# Reading a minibinder interface on an Oikopleura GAF domain protein

The target is a GAF domain-containing protein from Oikopleura dioica, and the sequence used here may cover just one domain of it.

Target sequence: MNRSEFYKALVADFVALVGDSSDVISNTANLSSLLFTRLRAEYGESATNWAGFYFRSSPTELKLGPFCGEPACQLLRFNKGVCGAAARDKKTLLVKDVHAFPGHVACDERSNSELVVPLFFKPAGKDPIVIAVLDMDSPKIGGFSECDQEHCEKLVQILQEKCDFQRLLNYYSLDYNSL

The starting design is a 94-residue minibinder: SEILAIAEQSDRVFSRYLPRDRMTEAQRNISVVAERLVREMREAGRARGEFRRAVARAAGTARTVIVALQQSGLSDKDPAVQEAKAAYDLLKSQ

Predicted starting complex, target first:
């Protein structure tokens, strides 16, 4: 299956699984499972070794959320690593080779490429803040391309429209105005 | 083949037991995936190459249909849930 057709099907699956749910934990957990299991089923186990979320837990930190793969770092800072950079700079990072990325933090030595997509919380009439990141790792150099980026950004948009991110802020005792 | 036979059974069951005339947005979203499951099973049953990948793809889709139907409030006794489970079990047995 070509990569674009694969992702169009995966988006349809995710929309069906979300239904009317606004639950951040459930929706991010199911998306992690879809990405991890479906990429590996279609393209082999080297398609990805990790797919999951980090949630904003402070003005400068991310904490481990739902994921599939081997155990990972529980705390990431905005000043280090691909996830930190994506959150700090508020943009998707498509990294063909993590060893060439300045300040890379290796939570799993088997990861050679990475795609990180920030999620925004945007209350009505207010500026968006980064509330989470989607992080995907591959053991291949160049394991992700612009096709993966484009469709993962669409998946993140669905989360942004459906999920109650105010509850996530409350869980970490965060104030929107401090972010 | 057994996969082609269950594909046609699933098409009949999903057409009958998913509410067509008053679909909510959630039901339409499930119906899209259920229709793709039927097509993927037909493709797997006619496979000329890459049979294992075609079966794995259909099995994943069947898993989504099962979970989404249950989440929409259908019980395990509902014919649509039972059919999706039967399709999943057959695909996994390949």
């Amino acid at each position: 299956m070509n990569r674009s057709e694969f992702y169009k099907a995966l988006v349809a699956d995710f929309v069906a699984l979300v239904g009317d749910s606004s639950d951040v934990i459930s929706n991010t957990a199911n998306l992690s499972s879809l990405l991890f299991t479906r990429l590996r089923a279609e393209y082999g186990e080297s398609a990805t070794n990790w797919a999951g979320f980090y949630f904003r837990s402070s003005p400068t930190e991310l904490k481990l959320g739902p994921f599939c793969g081997e155990p990972a770092c529980q705390l990431l800072r905005f000043n280090k690593g691909v996830c930190g950079a994506a959150a700090r700079d508020k943009k998707t990072l498509l990294v063909k080779d993590v060893h060439a990325f300045p300040g890379h933090v290796a939570c799993d030595e088997r990861s050679n490429s990475e795609l990180v997509v920030p999620l925004f919380f945007k209350p009505a009439g207010k500026d968006p803040i980064v509330i989470a990141v989607l992080d995907m790792d591959s053991p291949k150099i160049g394991g992700f391309s612009e096709c993966d980026q484009e469709h993962c950004e669409k998946l993140v948009q669905i989360l942004q429209e459906k999920c109650d991110f105010q509850r996530l802020l409350n869980y970490y005792s965060l104030d929107y105005n401090s972010l | 083949s057994e996969i082609l036979a269950i594909a046609e059974q699933s098409d009949r069951v999903f057409s009958r037991y998913l509410p067509r005339d008053r679909m909510t947005e959630a039901q339409r979203n499930i119906s899209v995936v259920a229709e793709r499951l039927v097509r993927e099973m037909r493709e797997a049953g006619r496979a000329r190459g890459e049979f294992r990948r075609a079966v794995a793809r259909a099995a994943g889709t069947a898993r989504t249909v099962i979970v989404a139907l249950q989440q929409s409030g259908l019980s395990d006794k509902d014919p649509a849930v039972q059919e999706a489970k039967a399709a999943y079990d057959l695909l996994k047995s390949q």

The site is mostly helical. One target helix presents A9, A12, D13, V15, A16 and L17 before running into a loop, and another supplies L34, R38, A41 and E42, with the N-terminal M1 nearby. The binder meets this surface with N29, V33 and R36 from its second helix, and R53, R57, G60, T64, V67, A68 and Q71 from its third.

All structures here are computer models, and the effects on binding are estimates that no experiment has tested. Each trial makes one mutation in the current lead, which at first is the starting design.

## 1. What happens when threonine replaces V67?

V67->T, in the binder's third helix, causes a large decrease in predicted affinity. The valine rests against the target's L17, whereas the threonine variant cannot be placed on the target with confidence.

The two side chains are almost the same shape, but threonine trades a methyl group for a hydroxyl. A leucine side chain offers no hydrogen bond partner, so the likely cost is a polar group in a greasy contact. The starting design remains the current lead.

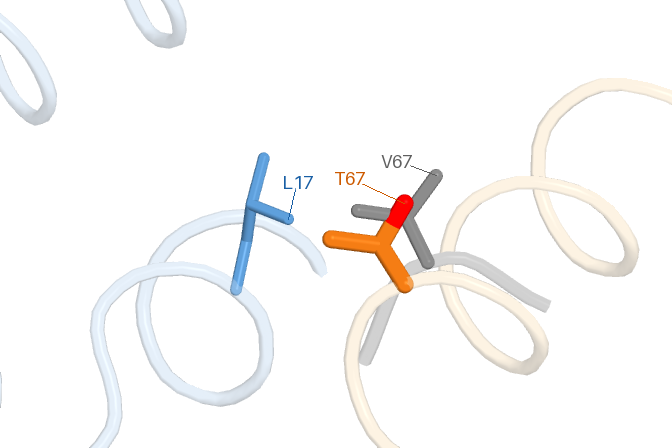
V67->T beside the target's L17, with the old side chain in gray, the new one in orange and target residues in blue. Only one of the repeated predictions is pictured each time, with dashes for its possible hydrogen bonds; a bond that most other predictions lack is treated as absent in the text.

## 2. How does histidine fare in place of R36?

R36->H is expected to reduce affinity sharply, and it is not kept. From the second helix, the arginine forms a salt bridge with the target's D13, lies against A9 and hydrogen bonds to that alanine's backbone. With histidine, the model finds no reliable binding arrangement.

Histidine is shorter and mostly uncharged at neutral pH, so it probably cannot bridge these residues or complement the aspartate's charge.

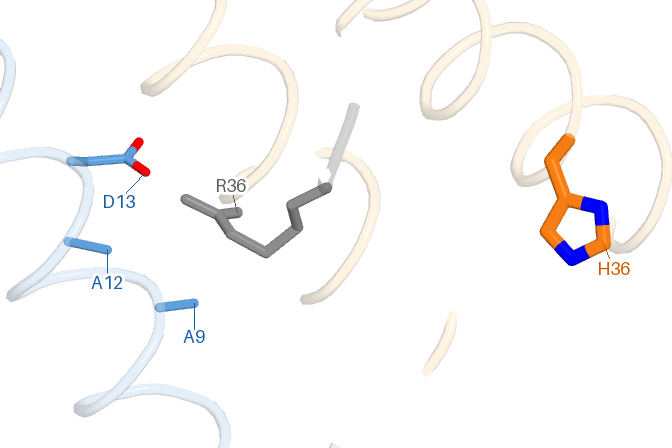
R36->H, overlaid on the earlier design's pose, with the target's A9, A12 and D13.

## 3. What does phenylalanine do at position 68?

Predicted affinity decreases steeply with A68->F, so the alanine stays. This third-helix residue sits against the target's A16, and the variant has no dependable docked structure.

An alanine facing an alanine lets two helices approach closely. Phenylalanine is also hydrophobic, but its ring probably needs more room than this spot allows.

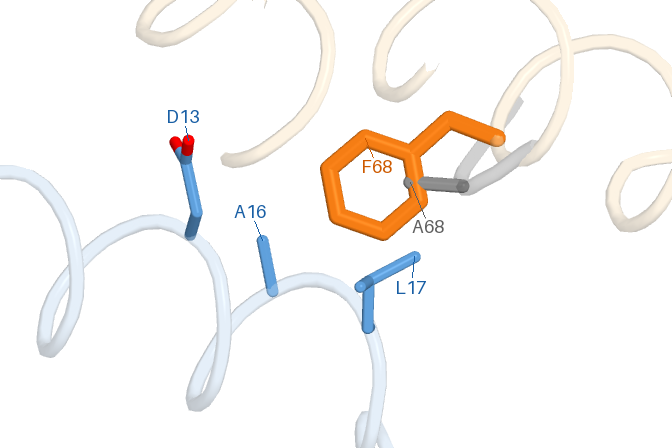
A68->F with the target's D13, A16 and L17.

## 4. Does the charge at binder position 21 matter?

D21->Q leaves predicted affinity essentially unchanged. The residue belongs to a binder loop, and neither aspartate nor glutamine makes a lasting contact with the target.

The swap removes a negative charge but keeps the position polar, which seems acceptable this far from the interface. The current lead stays as it is.

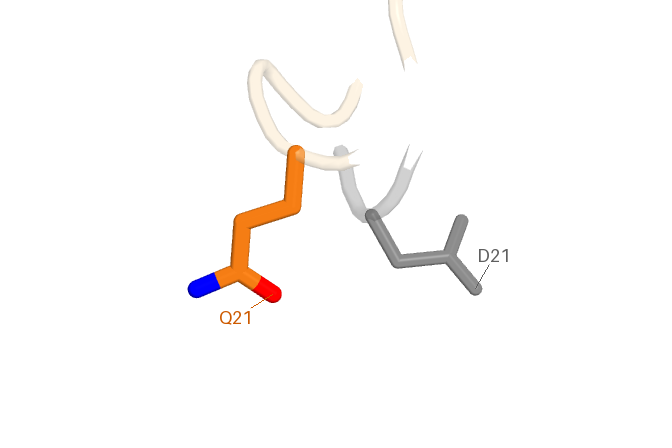
D21->Q, with no target residue close enough to be drawn.

## 5. How does the design respond to tyrosine at position 30?

I30->Y is expected to reduce affinity and is set aside. The isoleucine, in the second helix, only grazes the target's A16, and tyrosine does no more. Meanwhile, the binder's V33 loses its contact with the target's A12.

One reading is that the bulkier ring nudges the helix out of register without earning a contact of its own. A mutation's cost can appear a turn away from where it is made.

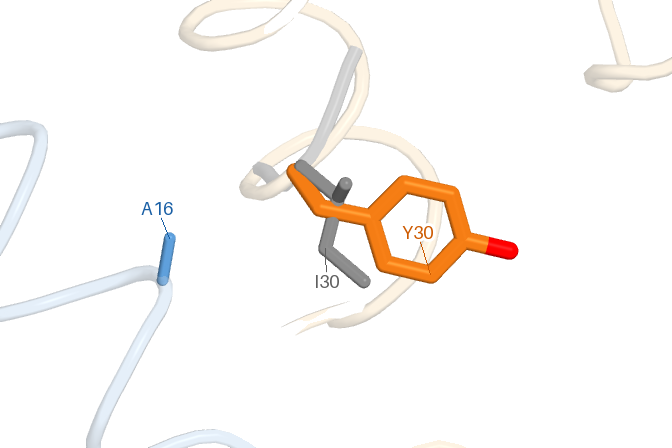
I30->Y beside the target's A16.

## 6. Are lysine and arginine interchangeable at position 57?

With R57->K, predicted affinity decreases greatly. The arginine, in the third helix, lies against the target's M1 and forms a salt bridge with E42. Lysine keeps the M1 contact but loses the salt bridge, and the binder's R53 also stops packing against E42.

Both residues are positive, so charge alone does not appear sufficient. Arginine's longer reach and broad guanidinium group probably suit this glutamate better. The current lead keeps R57.

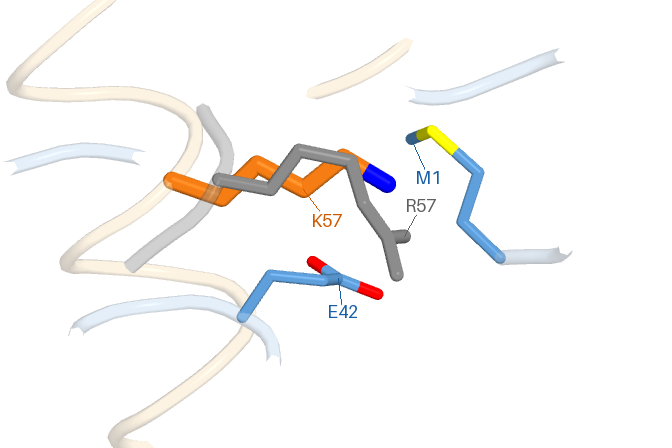
R57->K with the target's M1 and E42.

## 7. What about tyrosine at position 36?

R36->Y is also expected to reduce affinity by a wide margin. Where arginine engages the target's A9 and D13, tyrosine leaves the placement of the whole binder uncertain.

Tyrosine can donate a hydrogen bond, but it is rigid and neutral. Together with the histidine result, this suggests that the position needs a long, flexible, positive side chain, and the arginine is retained.

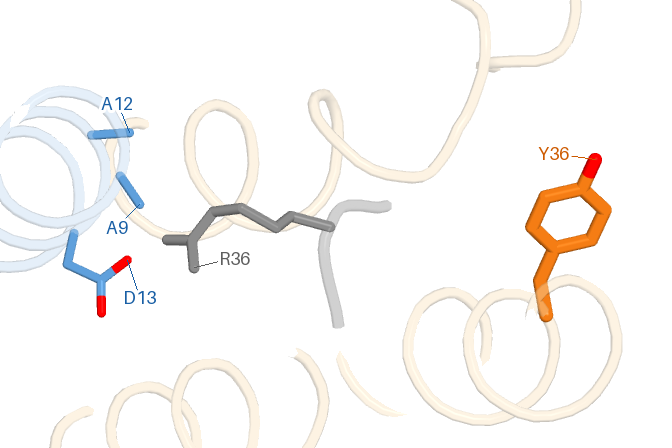
R36->Y, overlaid on the earlier design's pose, with the target's A9, A12 and D13.

## 8. What follows when G60 becomes glutamate?

G60->E brings a large decrease in predicted affinity and is dropped. The glycine, in the third helix, hydrogen bonds through its backbone to the target's R38. The glutamate variant yields no trustworthy model of the complex.

Glutamate might seem a natural partner for arginine, but glycine's lack of a side chain may be what lets the helix come so close. Added bulk could crowd the target's L34 and R38, and the new charge could be repelled by its D13.

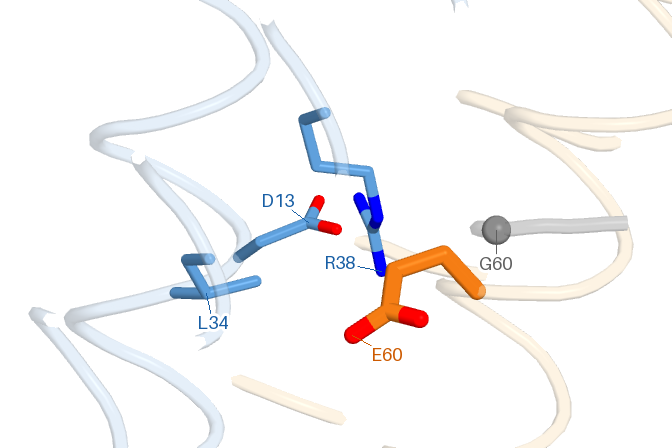
G60->E, overlaid on the earlier design's pose, with the target's D13, L34 and R38.

## 9. How does arginine compare with asparagine at position 29?

N29->R is expected to reduce affinity substantially, leaving the current lead unchanged. Both side chains touch the target's V15 from the second helix, so the contacts do not explain the drop.

Arginine does bring bulk and charge to a nonpolar neighbor without gaining a salt bridge, but whether that is the cause is uncertain.

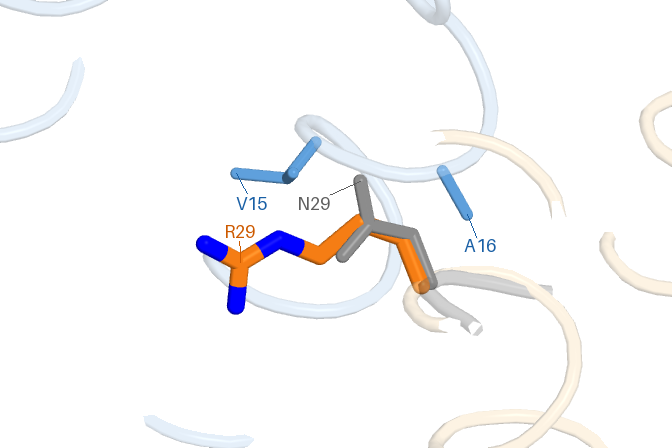
N29->R with the target's V15 and A16.

## 10. What does arginine do at position 26?

Predicted affinity increases with A26->R. The alanine, early in the second helix, has no consistent contact with the target. Arginine reaches the target's loop, where it lies against G19 and D20 and forms a salt bridge with D20.

The gain plausibly comes from pairing with an acidic residue that alanine is too short to reach. Unlike the arginine tried at position 29, this one finds an opposite charge. The variant becomes the current lead.

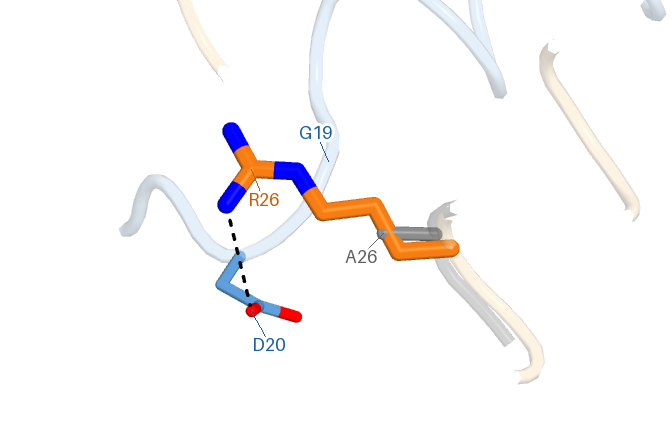
A26->R with the target's G19 and D20.

## 11. Does side-chain length matter at position 35?

E35->D, made in the current lead with R26, decreases predicted affinity. Neither residue at this second-helix position holds a contact with the target, so the interface offers no direct explanation.

Aspartate is generally less favorable in a helix than glutamate, and it may unsettle the segment carrying the binder's V33 and R36. The glutamate stays.

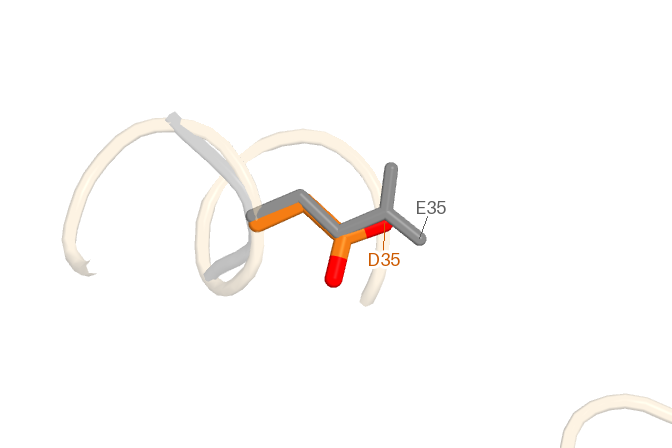
E35->D, with no target residue near enough to show.

## 12. What changes when methionine replaces Q70?

Q70->M is expected to make little difference to affinity. Although the position lies in the third helix next to the binder's Q71, neither glutamine nor methionine engages the target consistently.

Both residues suit a helix, and the added hydrophobicity apparently finds no partner. The mutation is not carried forward.

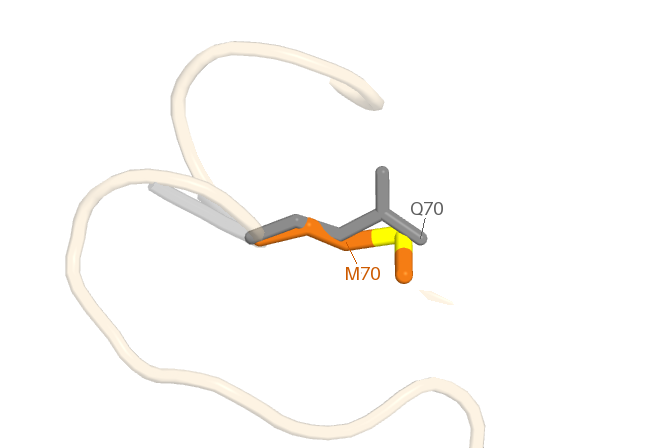
Q70->M, with no target residue within drawing range.

## 13. How does lysine fare in place of A54?

A54->K is expected to enhance affinity, and it joins R26 in the current lead. Neither alanine nor lysine makes a stable target contact from this third-helix position, so the contacts leave the gain unexplained.

The binder's neighboring R53 and R57 face the target's E42, and extra positive charge nearby might help at a distance. An effect on the binder's own helix is also possible.

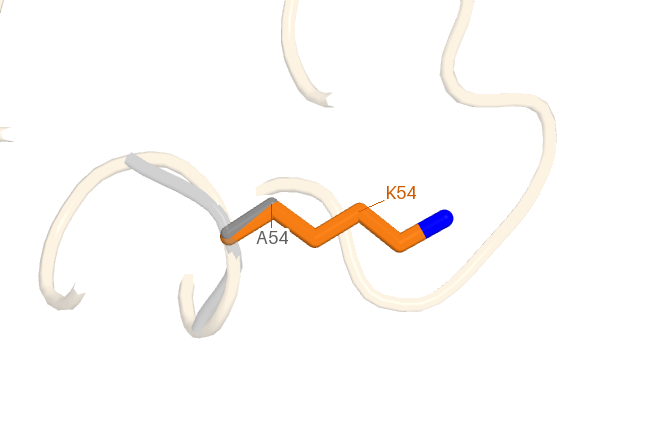
A54->K, with no target residue close enough to appear.

## 14. What is the effect of isoleucine at position 64?

Predicted affinity decreases with T64->I. The threonine, in the third helix, hydrogen bonds to the target's D13 and R38 while packing against D13 and L17. Isoleucine retains only the packing against D13. Elsewhere, the binder's R26 gains some packing against the target's D20, but not enough to compensate.

Both side chains are beta-branched, but isoleucine is larger and has no hydroxyl, which probably leaves the charged target groups poorly satisfied. The current lead keeps T64.

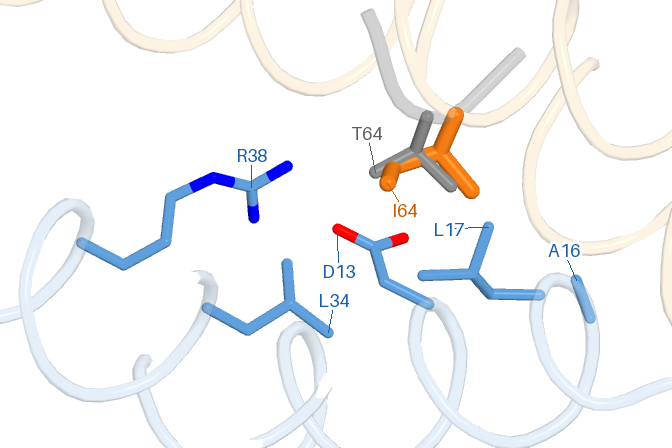
T64->I among the target's D13, A16, L17, L34 and R38.

## 15. What happens when V33 becomes glutamate?

V33->E is expected to reduce affinity severely and is discarded. From the second helix, valine nestles against the target's A12 and D13. With glutamate, no convincing bound structure emerges.

The mutation replaces a compact nonpolar group with a negative charge beside an aspartate. Repulsion and the cost of burying that charge are both likely contributors.

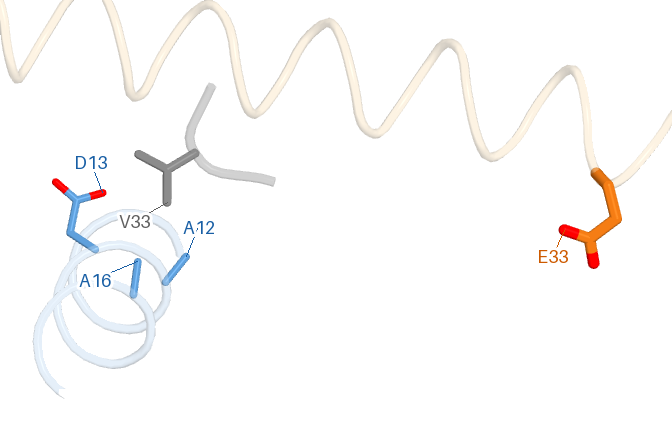
V33->E, overlaid on the earlier design's pose, with the target's A12, D13 and A16.

## 16. How does phenylalanine compare with glutamine at position 71?

Q71->F leaves predicted affinity about level. In the starting design, this third-helix glutamine hydrogen bonds to the backbone of the target's L17 and V18, but in the current lead it only brushes L17. Phenylalanine instead rests against the target's S21.

Trading one peripheral contact for another seems to matter little, and the glutamine is kept.

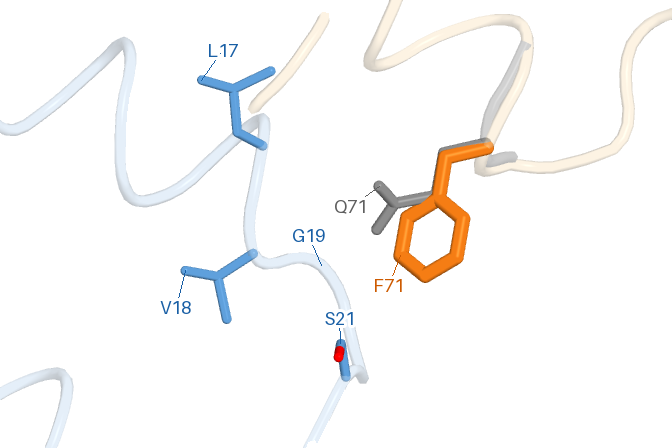
Q71->F with the target's L17, V18, G19 and S21.

## The resulting design

The best design carries A26->R and A54->K. Its predicted affinity is far higher than that of the starting design, and its interface is modeled with confidence.

Final sequence: SEILAIAEQSDRVFSRYLPRDRMTERQRNISVVAERLVREMREAGRARGEFRRKVARAAGTARTVIVALQQSGLSDKDPAVQEAKAAYDLLKSQ

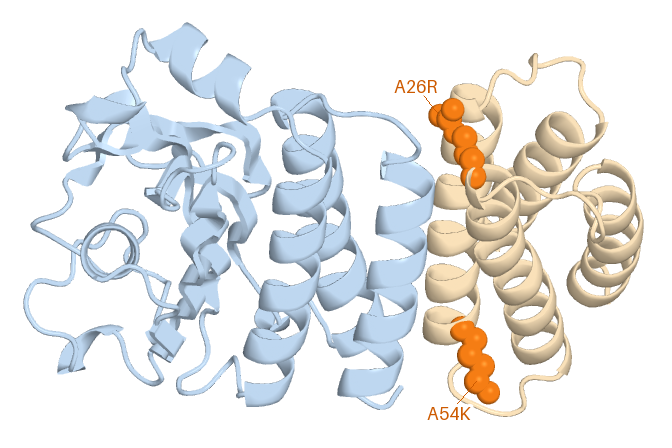
The whole final complex, with the target in pale blue, the binder in pale orange and the side chains that differ from the start as orange spheres.

## What this target wants from a binder

The predictions favor a close-fitting center of small side chains. Binder V33 covers the target's A12 and D13, V67 meets L17, and A68 faces A16. Binder G60 leaves room for a backbone hydrogen bond to the target's R38, while T64 supplies a hydroxyl for D13 and R38.

Around that center, they favor arginines that reach acidic target residues: R36 for D13, R57 for E42 with R53 alongside, and R26 for D20. They also prefer binder N29 to arginine against the target's V15, along with K54 and E35, for reasons the contacts do not reveal. Binder positions 21, 70 and 71 tolerate the substitutions tried.

The models argue against aromatic bulk at binder positions 30 and 68, negative charge at 33 and 60, a hydroxyl at 67, loss of the hydroxyl at 64, and replacing the arginines at 36 and 57, even with lysine in the latter case.